Designing a nanobody against a Pseudomonas syringae AraC/XylS-type protein

The target is an HTH araC/xylS-type domain-containing protein from Pseudomonas syringae group genomosp. 3.

Target sequence: MTRDGYRDKGIVRAIEWLKLHYDEPLHVAQLAQLSGMASSTLHHNFRKLTGTSPVQYQKSLRLQAARSLMLTERVDVNTAALRVGYESVAQFGREYARRFGAPPSRDIRYARETGGRRD

Starting nanobody (both chains are numbered sequentially): EVQLVESGGGLVQPGGSLRLSCAASDYTFSLAIMGWYRQAPGKGREFVAAIRNNGAAIYADSVKGRFTISRDNSKNTVYLQMNSLRAEDTAVYYCAAIGPGESPYAYWGQGTQVTVSS

The predicted pose of the binder on its target:
Amino acid sequence: MTRDGYRDKGIVRAIEWLKLHYDEPLHVAQLAQLSGMASSTLHHNFRKLTGTSPVQYQKSLRLQAARSLMLTERVDVNTAALRVGYESVAQFGREYARRFGAPPSRDIRYARETGGRRD
Amino acid sequence: EVQLVESGGGLVQPGGSLRLSCAASDYTFSLAIMGWYRQAPGKGREFVAAIRNNGAAIYADSVKGRFTISRDNSKNTVYLQMNSLRAEDTAVYYCAAIGPGESPYAYWGQGTQVTVSS
Repeated sequence: MTRDGYRDKGIVRAIEWLKLHYDEPLHVAQLAQLSGMASSTLHHNFRKLTGTSPVQYQKSLRLQAARSLMLTERVDVNTAALRVGYESVAQFGREYARRFGAPPSRDIRYARETGGRRD
Repeated sequence: EVQLVESGGGLVQPGGSLRLSCAASDYTFSLAIMGWYRQAPGKGREFVAAIRNNGAAIYADSVKGRFTISRDNSKNTVYLQMNSLRAEDTAVYYCAAIGPGESPYAYWGQGTQVTVSS
């Protein structure tokens, strides 16, 4: 197995794990073990393949899932934040606004008025 | 099917304490979130606190430092320890739970009255 092929398989496993477990606290050592890498090597290779860090990747998954819950499932902001793994609604709101350009309630209202499109 | 039964409400003086309990008929840990909402007369239902099955909890700003939410997953029971109660905490307190998945569906109890009055 080539070095690149082995590295790519390890990062794919890490991504798949994150997609299933984004709502749990991220333990970099556990993710590194799953990927077959040391923690520093995981961070480097994860960024090389995905363009971002494992922590930022998880944050993106959390925020996207929370938006889906609020928009399509009508879940309130507090429940959505907790559901995706935030322990602070204030932090959730700030990170959400940074990612989507508006606070949760404003973003959801706008998305519903425009038929849900946000490309 | 999940049925939620609240208990522990009552009349208490300002500064006093109450402990609310809510037991779910379904004993599985698949109840991802359990929590408490309250509704004062003439007002909308407001969030108080919620807790995930892994113990992570969030609180409304108005109750932080005074209320503590906890859960016993083996009994599908959530608790709300309410300390330093104030008149503005007077409300019907509703237990709520969210099942597995990404559903807006919530199981709701019938509520228990908490009255803070001298």

All structures and effects on binding described here are computed predictions, not measurements.

Trial 1. Problem: The starting nanobody is the first incumbent, the best design so far. What happens with R52Y in its CDR2 loop? Solution: The edit is predicted to diminish binding. It trades a flexible positive side chain for a neutral aromatic one, but neither design docks reliably, so contacts cannot explain the result.

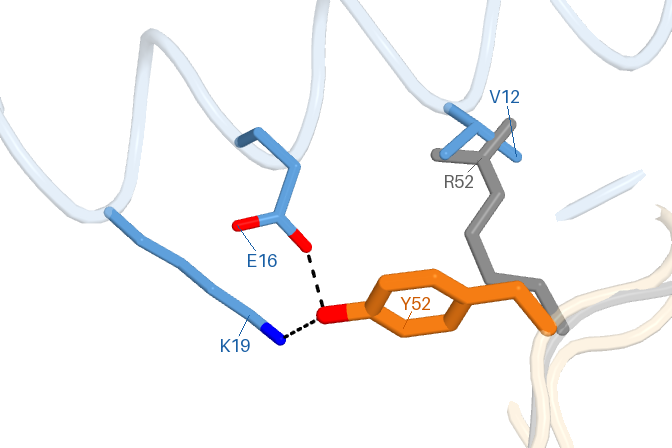
R52Y near target Val12, Glu16 and Lys19, with the old binder laid onto the new pose; in close-ups the old side chain is gray, the new one orange and the target's residues blue. In every panel, a dashed line is a polar contact in that particular model; some don't hold up in repeat predictions, and the text doesn't count them.

Trial 2. Problem: How does I58S, also in CDR2, compare with the incumbent? Solution: It is a predicted loss. Serine offers much less hydrophobic surface than isoleucine, though with both poses uncertain, no particular contact can be blamed.

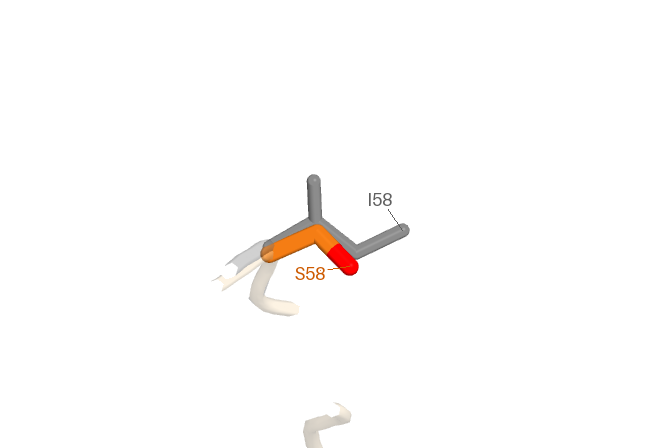
I58S, with the old binder laid onto the new pose and no target residue near enough to draw.

Trial 3. Problem: What follows from I33L+I58F+G101E, one edit in each CDR? Solution: The combination is expected to reduce affinity. It reshapes two hydrophobic side chains and adds a negative charge. There is still no dependable pose, and the effects cannot be separated.

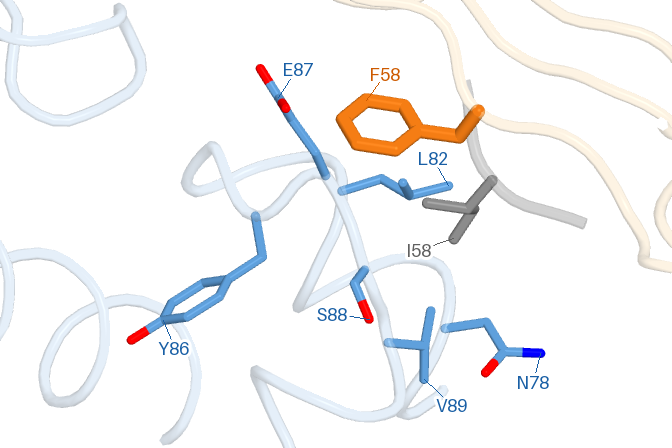
I58F with target Asn78, Leu82, Tyr86, Glu87, Ser88 and Val89.

Trial 4. Problem: What does E102S do in CDR3? Solution: It is predicted to boost binding. A credible pose appears, with a backbone hydrogen bond linking binder Ser102 to target Tyr22. Removing a long, negative side chain may let the loop settle against this surface. E102S is carried forward.

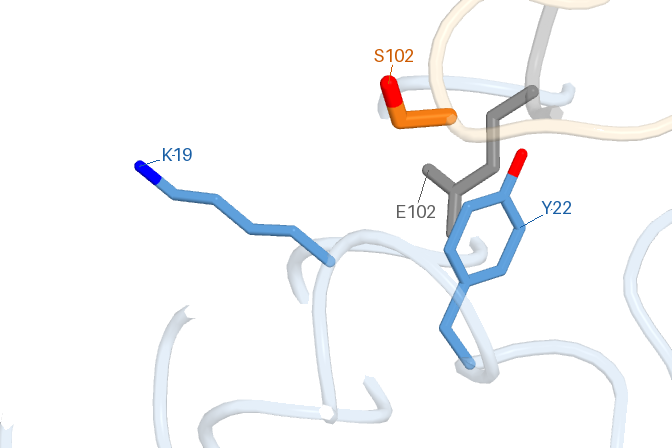
E102S near target Lys19 and Tyr22, with the old binder laid onto the new pose.

Trial 5. Problem: How does P104N, further along CDR3, fare? Solution: The result is a large predicted gain. Binder Pro104 rested against target Leu69 and Arg83, whereas Asn104 hydrogen-bonds to the backbone of target Glu73 and Arg74 and lies against Val75. Unlike proline, asparagine can donate hydrogen bonds, which plausibly suits this exposed backbone.

The pose also shifts. Binder Arg52 gains hydrogen bonds to the backbone of target Leu82 and Arg83, and binder Ala56 meets target Glu87. Binder Ala32 leaves target Arg83, and framework Tyr37 loses its contacts with target Asp76. The benefit may therefore reflect the whole new arrangement. P104N joins the incumbent.

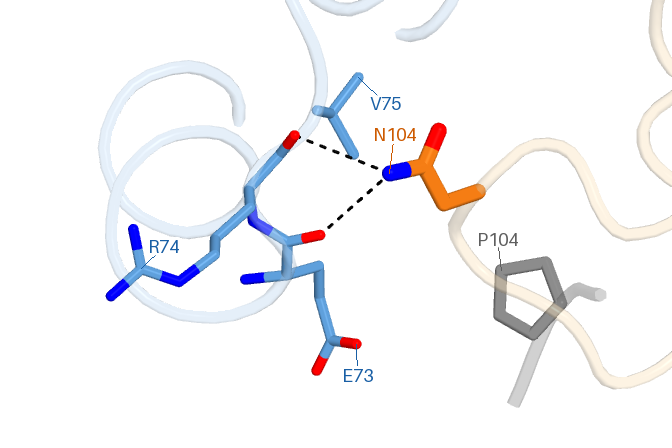
P104N with target Glu73, Arg74 and Val75, the old binder laid onto the new pose.

Trial 6. Problem: What is the effect of S102Q+S103N+N104W in CDR3? Solution: Together they are predicted to diminish binding. Binder Gln102, like the serine before it, only grazes target Arg83. Binder Asn103 keeps contact with target Glu73, adds Leu69 and hydrogen-bonds to Arg83. Binder Trp104 lies across target Val75, Asp76 and Thr79 but gives up the bonds to the Glu73 and Arg74 backbone. That sacrifice may matter, as may a new closeness between the positive charges of binder Arg52 and target Arg83, but no edit is isolated.

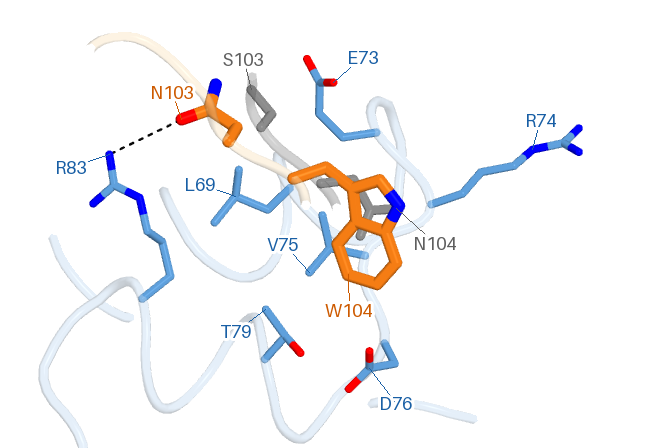
N104W and S103N with target Leu69, Glu73, Arg74, Val75, Asp76, Thr79 and Arg83.

Trial 7. Problem: How does the aromatic exchange Y105W in CDR3 turn out? Solution: It is expected to reduce affinity. Binder Trp105 both hydrogen-bonds to and packs against target Thr79, as Tyr105 does, while binder Ile58 loses touch with target Ala81. The larger ring may nudge the nanobody out of position, but the local contacts do not explain the loss.

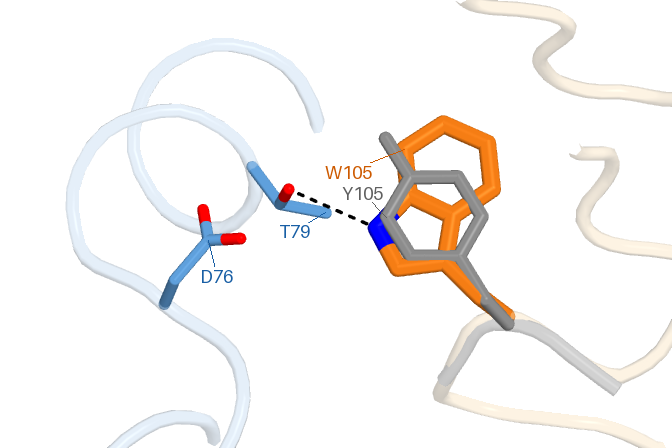
Y105W with target Asp76 and Thr79.

Trial 8. Problem: What happens when I33L is made alone in CDR1? Solution: A large loss is predicted. Binder Ile33 sits against target Leu82 and Arg83, and Leu33 keeps these neighbours while adding Thr79. The contacts give no clear cause. Isoleucine branches closer to the backbone than leucine, and that shape may fit better here.

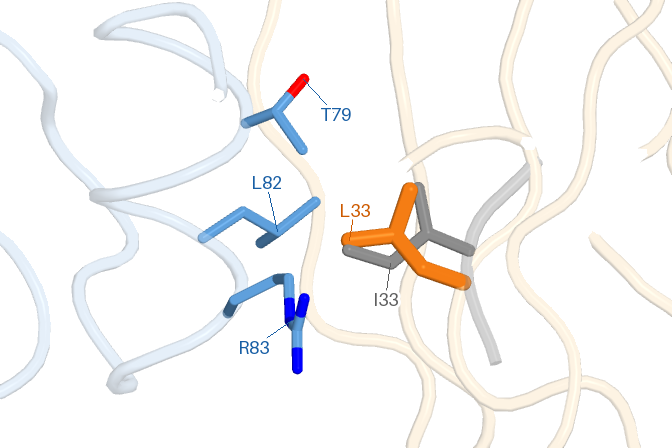
I33L with target Thr79, Leu82 and Arg83.

Trial 9. Problem: What comes of R52K, which keeps the positive charge in CDR2? Solution: It is predicted to diminish binding sharply. Like Arg52, binder Lys52 forms a salt bridge with target Asp23, hydrogen-bonds to the backbone of Leu82 and Arg83, and packs against Leu82. It adds contact with Arg83, and binder Ile58 reaches target Ser88. However, binder Tyr37 loses its hydrogen bond to target Thr79, binder Ala56 leaves target Glu87, and binder Asn104 leaves target Val75. Arginine's longer reach and flat guanidinium group may hold a geometry that charge alone cannot.

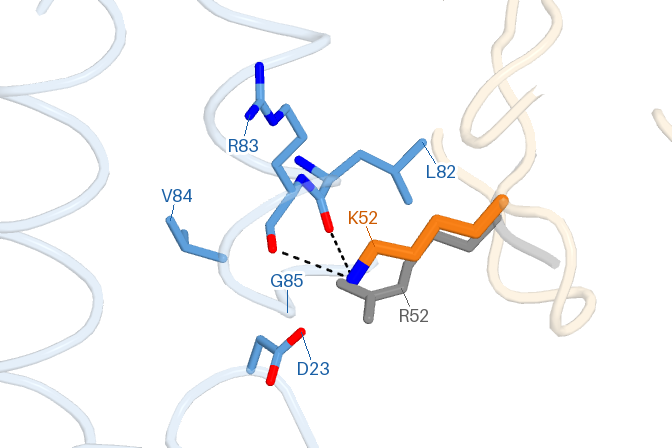
R52K with target Asp23, Leu82, Arg83, Val84 and Gly85.

Trial 10. Problem: How does R52H+S103I+N104Y, spanning CDR2 and CDR3, compare? Solution: It is expected to reduce affinity greatly, and the pose becomes unreliable. The edits replace binder Arg52, which pairs with target Asp23; binder Ser103, which contacts target Glu73 and Arg83; and binder Asn104, which bonds to the target backbone. Disturbing both loops' polar contacts is a likely cause, although each edit's share is unknown.

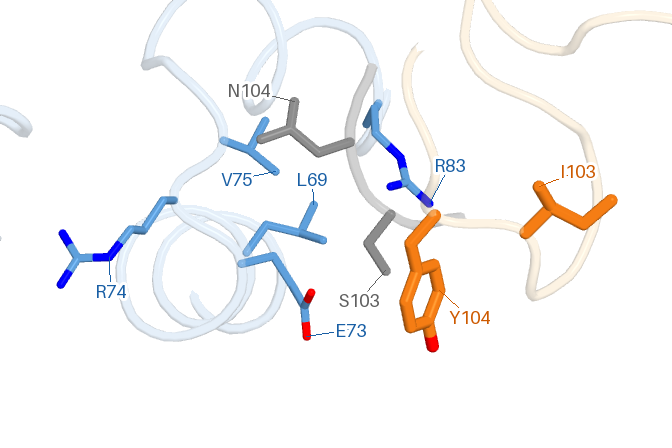
N104Y and S103I with target Leu69, Glu73, Arg74, Val75 and Arg83, the variant laid onto the earlier design's pose.

Trial 11. Problem: What does A57I+N104D+Y105F do to these same two loops? Solution: The outcome is a large predicted loss, with no trustworthy pose. Binder Ala57 only brushes target Leu82 and Glu87, so it has little contact to lose. Binder Asp104 lacks asparagine's donor group and brings negative charge toward target Glu73, while binder Phe105 lacks tyrosine's hydroxyl for bonding to target Thr79. Either could hurt, but the trial cannot distinguish them or exclude Ile57.

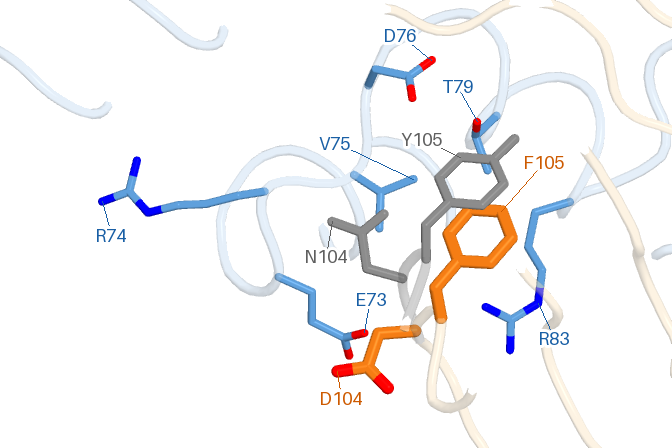
N104D and Y105F with target Glu73, Arg74, Val75, Asp76, Thr79 and Arg83.

Trial 12. Problem: What results from I33L+S103L+Y105D in CDR1 and CDR3? Solution: The set is predicted to diminish binding greatly, and docking is again uncertain. I33L is already a large predicted loss alone. In addition, binder Leu103 puts bulk where serine meets target Glu73, and binder Asp105 replaces the ring against target Thr79 with a negative charge, near target Asp76. Their separate costs remain unknown.

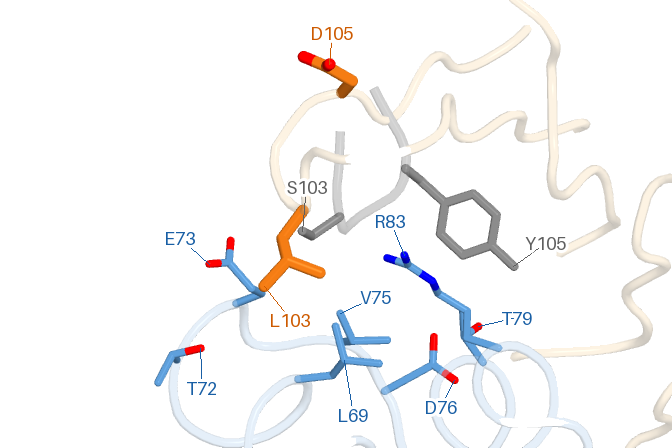
S103L and Y105D with target Leu69, Glu73, Asp76, Thr79 and Arg83, the variant laid onto the earlier design's pose.

Trial 13. Problem: How does the single CDR2 edit R52V fare? Solution: A steep loss is predicted, and no reliable pose remains. Valine's short, nonpolar side chain can supply neither the salt bridge to target Asp23 nor hydrogen bonds to the Leu82 and Arg83 backbone. Together with the lysine result, this suggests that binder position 52 needs both arginine's charge and its shape.

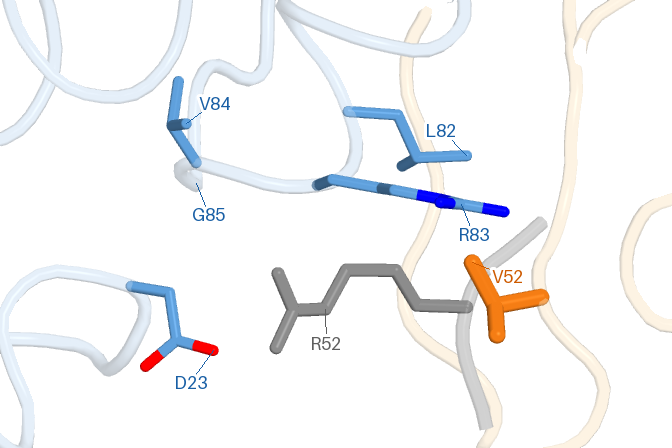
R52V with target Asp23, Leu82, Arg83, Val84 and Gly85.

Trial 14. Problem: What is the effect of A56M+G101N+S103P in CDR2 and CDR3? Solution: The combination is expected to enhance affinity. Binder Ala56 touched only target Glu87, while the longer Met56 also covers Leu82 and Gly85. Binder Pro103 preserves serine's packing against target Glu73 and its backbone hydrogen bond with Arg83. Binder position 101 makes no lasting contact before or after. Elsewhere, binder Ile58 gains target Ser88, and binder Arg52 loses its bond to the target Arg83 backbone. Broader packing and a stiffer CDR3 are plausible reasons, but no single edit can take the credit. All three enter the incumbent.

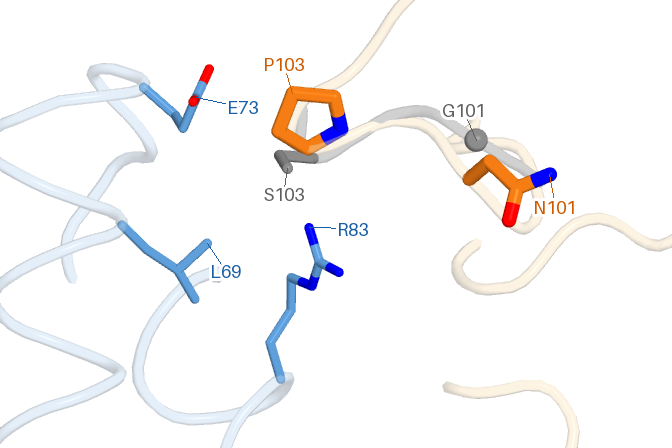
S103P and G101N with target Leu69, Glu73 and Arg83.

Trial 15. Problem: What happens with P103F in CDR3? Solution: It is a predicted loss. Binder Phe103 keeps contact with target Glu73 and adds Leu69, but drops the backbone hydrogen bond with Arg83. Binder Tyr37 and Tyr105 both lose their hydrogen bonds to target Thr79, and Tyr105 no longer packs there. Although binder Arg52 regains the target Arg83 backbone, the bulky ring seems to unseat the contacts around Thr79.

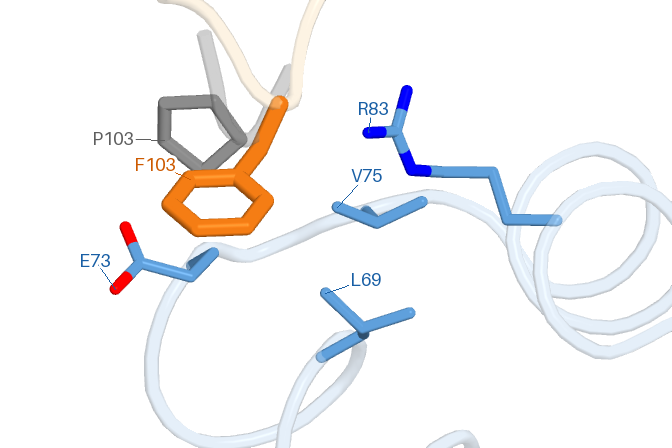
P103F with target Leu69, Glu73, Val75 and Arg83.

Trial 16. Problem: How does N104G in CDR3 compare with the incumbent? Solution: It is expected to reduce affinity markedly. Binder Gly104 merely skims target Val75 and Arg83, and the hydrogen bonds to the Glu73 and Arg74 backbone disappear. This single edit supports the inference that the asparagine side chain is an anchor, though glycine's flexibility may add to the cost.

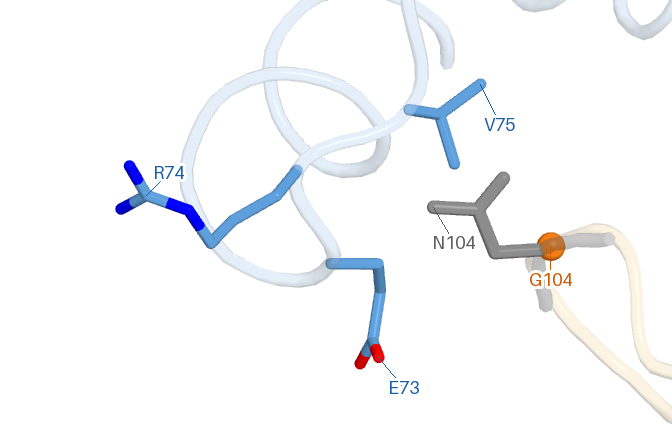
N104G with target Glu73, Arg74 and Val75.

Trial 17. Problem: What does A57L do in CDR2? Solution: Predicted binding is essentially unchanged. Binder Leu57, like alanine, makes only glancing contact with target Leu82 and Glu87, so its extra bulk seems to go unused. Binder Arg52 regains the target Arg83 backbone, while binder Met56 leaves target Leu82 and binder Ile58 leaves target Ser88. The incumbent stays.

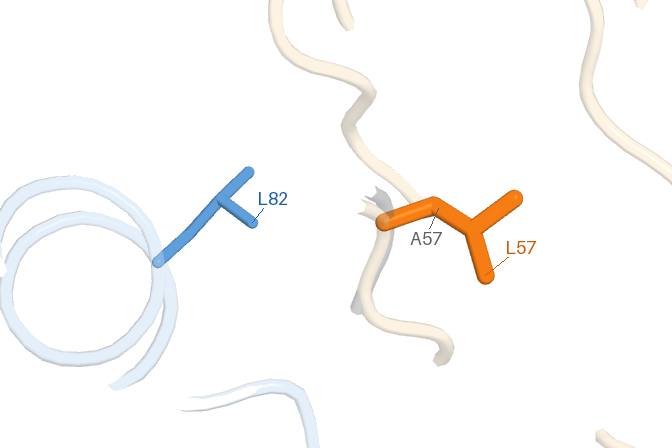
A57L with target Leu82.

The best design overall comes from trial 14 and carries A56M+G101N+E102S+S103P+P104N. It has a confidently modelled interface and a large predicted gain over the start.

Final sequence: EVQLVESGGGLVQPGGSLRLSCAASDYTFSLAIMGWYRQAPGKGREFVAAIRNNGMAIYADSVKGRFTISRDNSKNTVYLQMNSLRAEDTAVYYCAAIGPNSPNYAYWGQGTQVTVSS

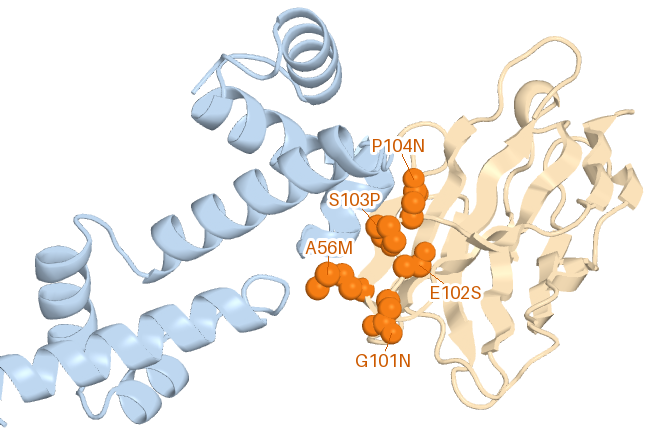
The final complex, with the target pale blue, the binder pale orange and side chains that differ from the start as orange spheres.

The predictions favor a binder that covers the target's helical Thr79, Leu82 and Arg83 and grips the loops on either side. In CDR2, they favor arginine at binder position 52, pairing with target Asp23 and bonding to the backbone of Asp23 and Leu82. In CDR3, they favor asparagine at binder position 104, bonding to the backbone of target Glu73 and Arg74. Small or compact residues before it, Ser102 and Pro103, let the binder's backbone bond with target Arg83.

Around these anchors, the modelled interface relies on well-fitted packing. Binder Ile33 meets target Leu82 and Arg83, while binder Met56 and Ile58 cover target Leu82 and parts of the stretch from Gly85 to Val89. Binder Tyr105 and framework Tyr37 hydrogen-bond to target Thr79, with Tyr37 also reaching Asp76, and framework Phe47 rests on target Asn78. Binder position 57 tolerates leucine without benefit, and position 101 makes no steady contact.

The predictions disfavor glutamate at binder position 102, a bulky ring at 103, and giving up the arginine at 52 or the asparagine at 104. Even the close substitutions I33L, R52K and Y105W are predicted losses, so this target appears to want exact side-chain shape as well as suitable chemistry.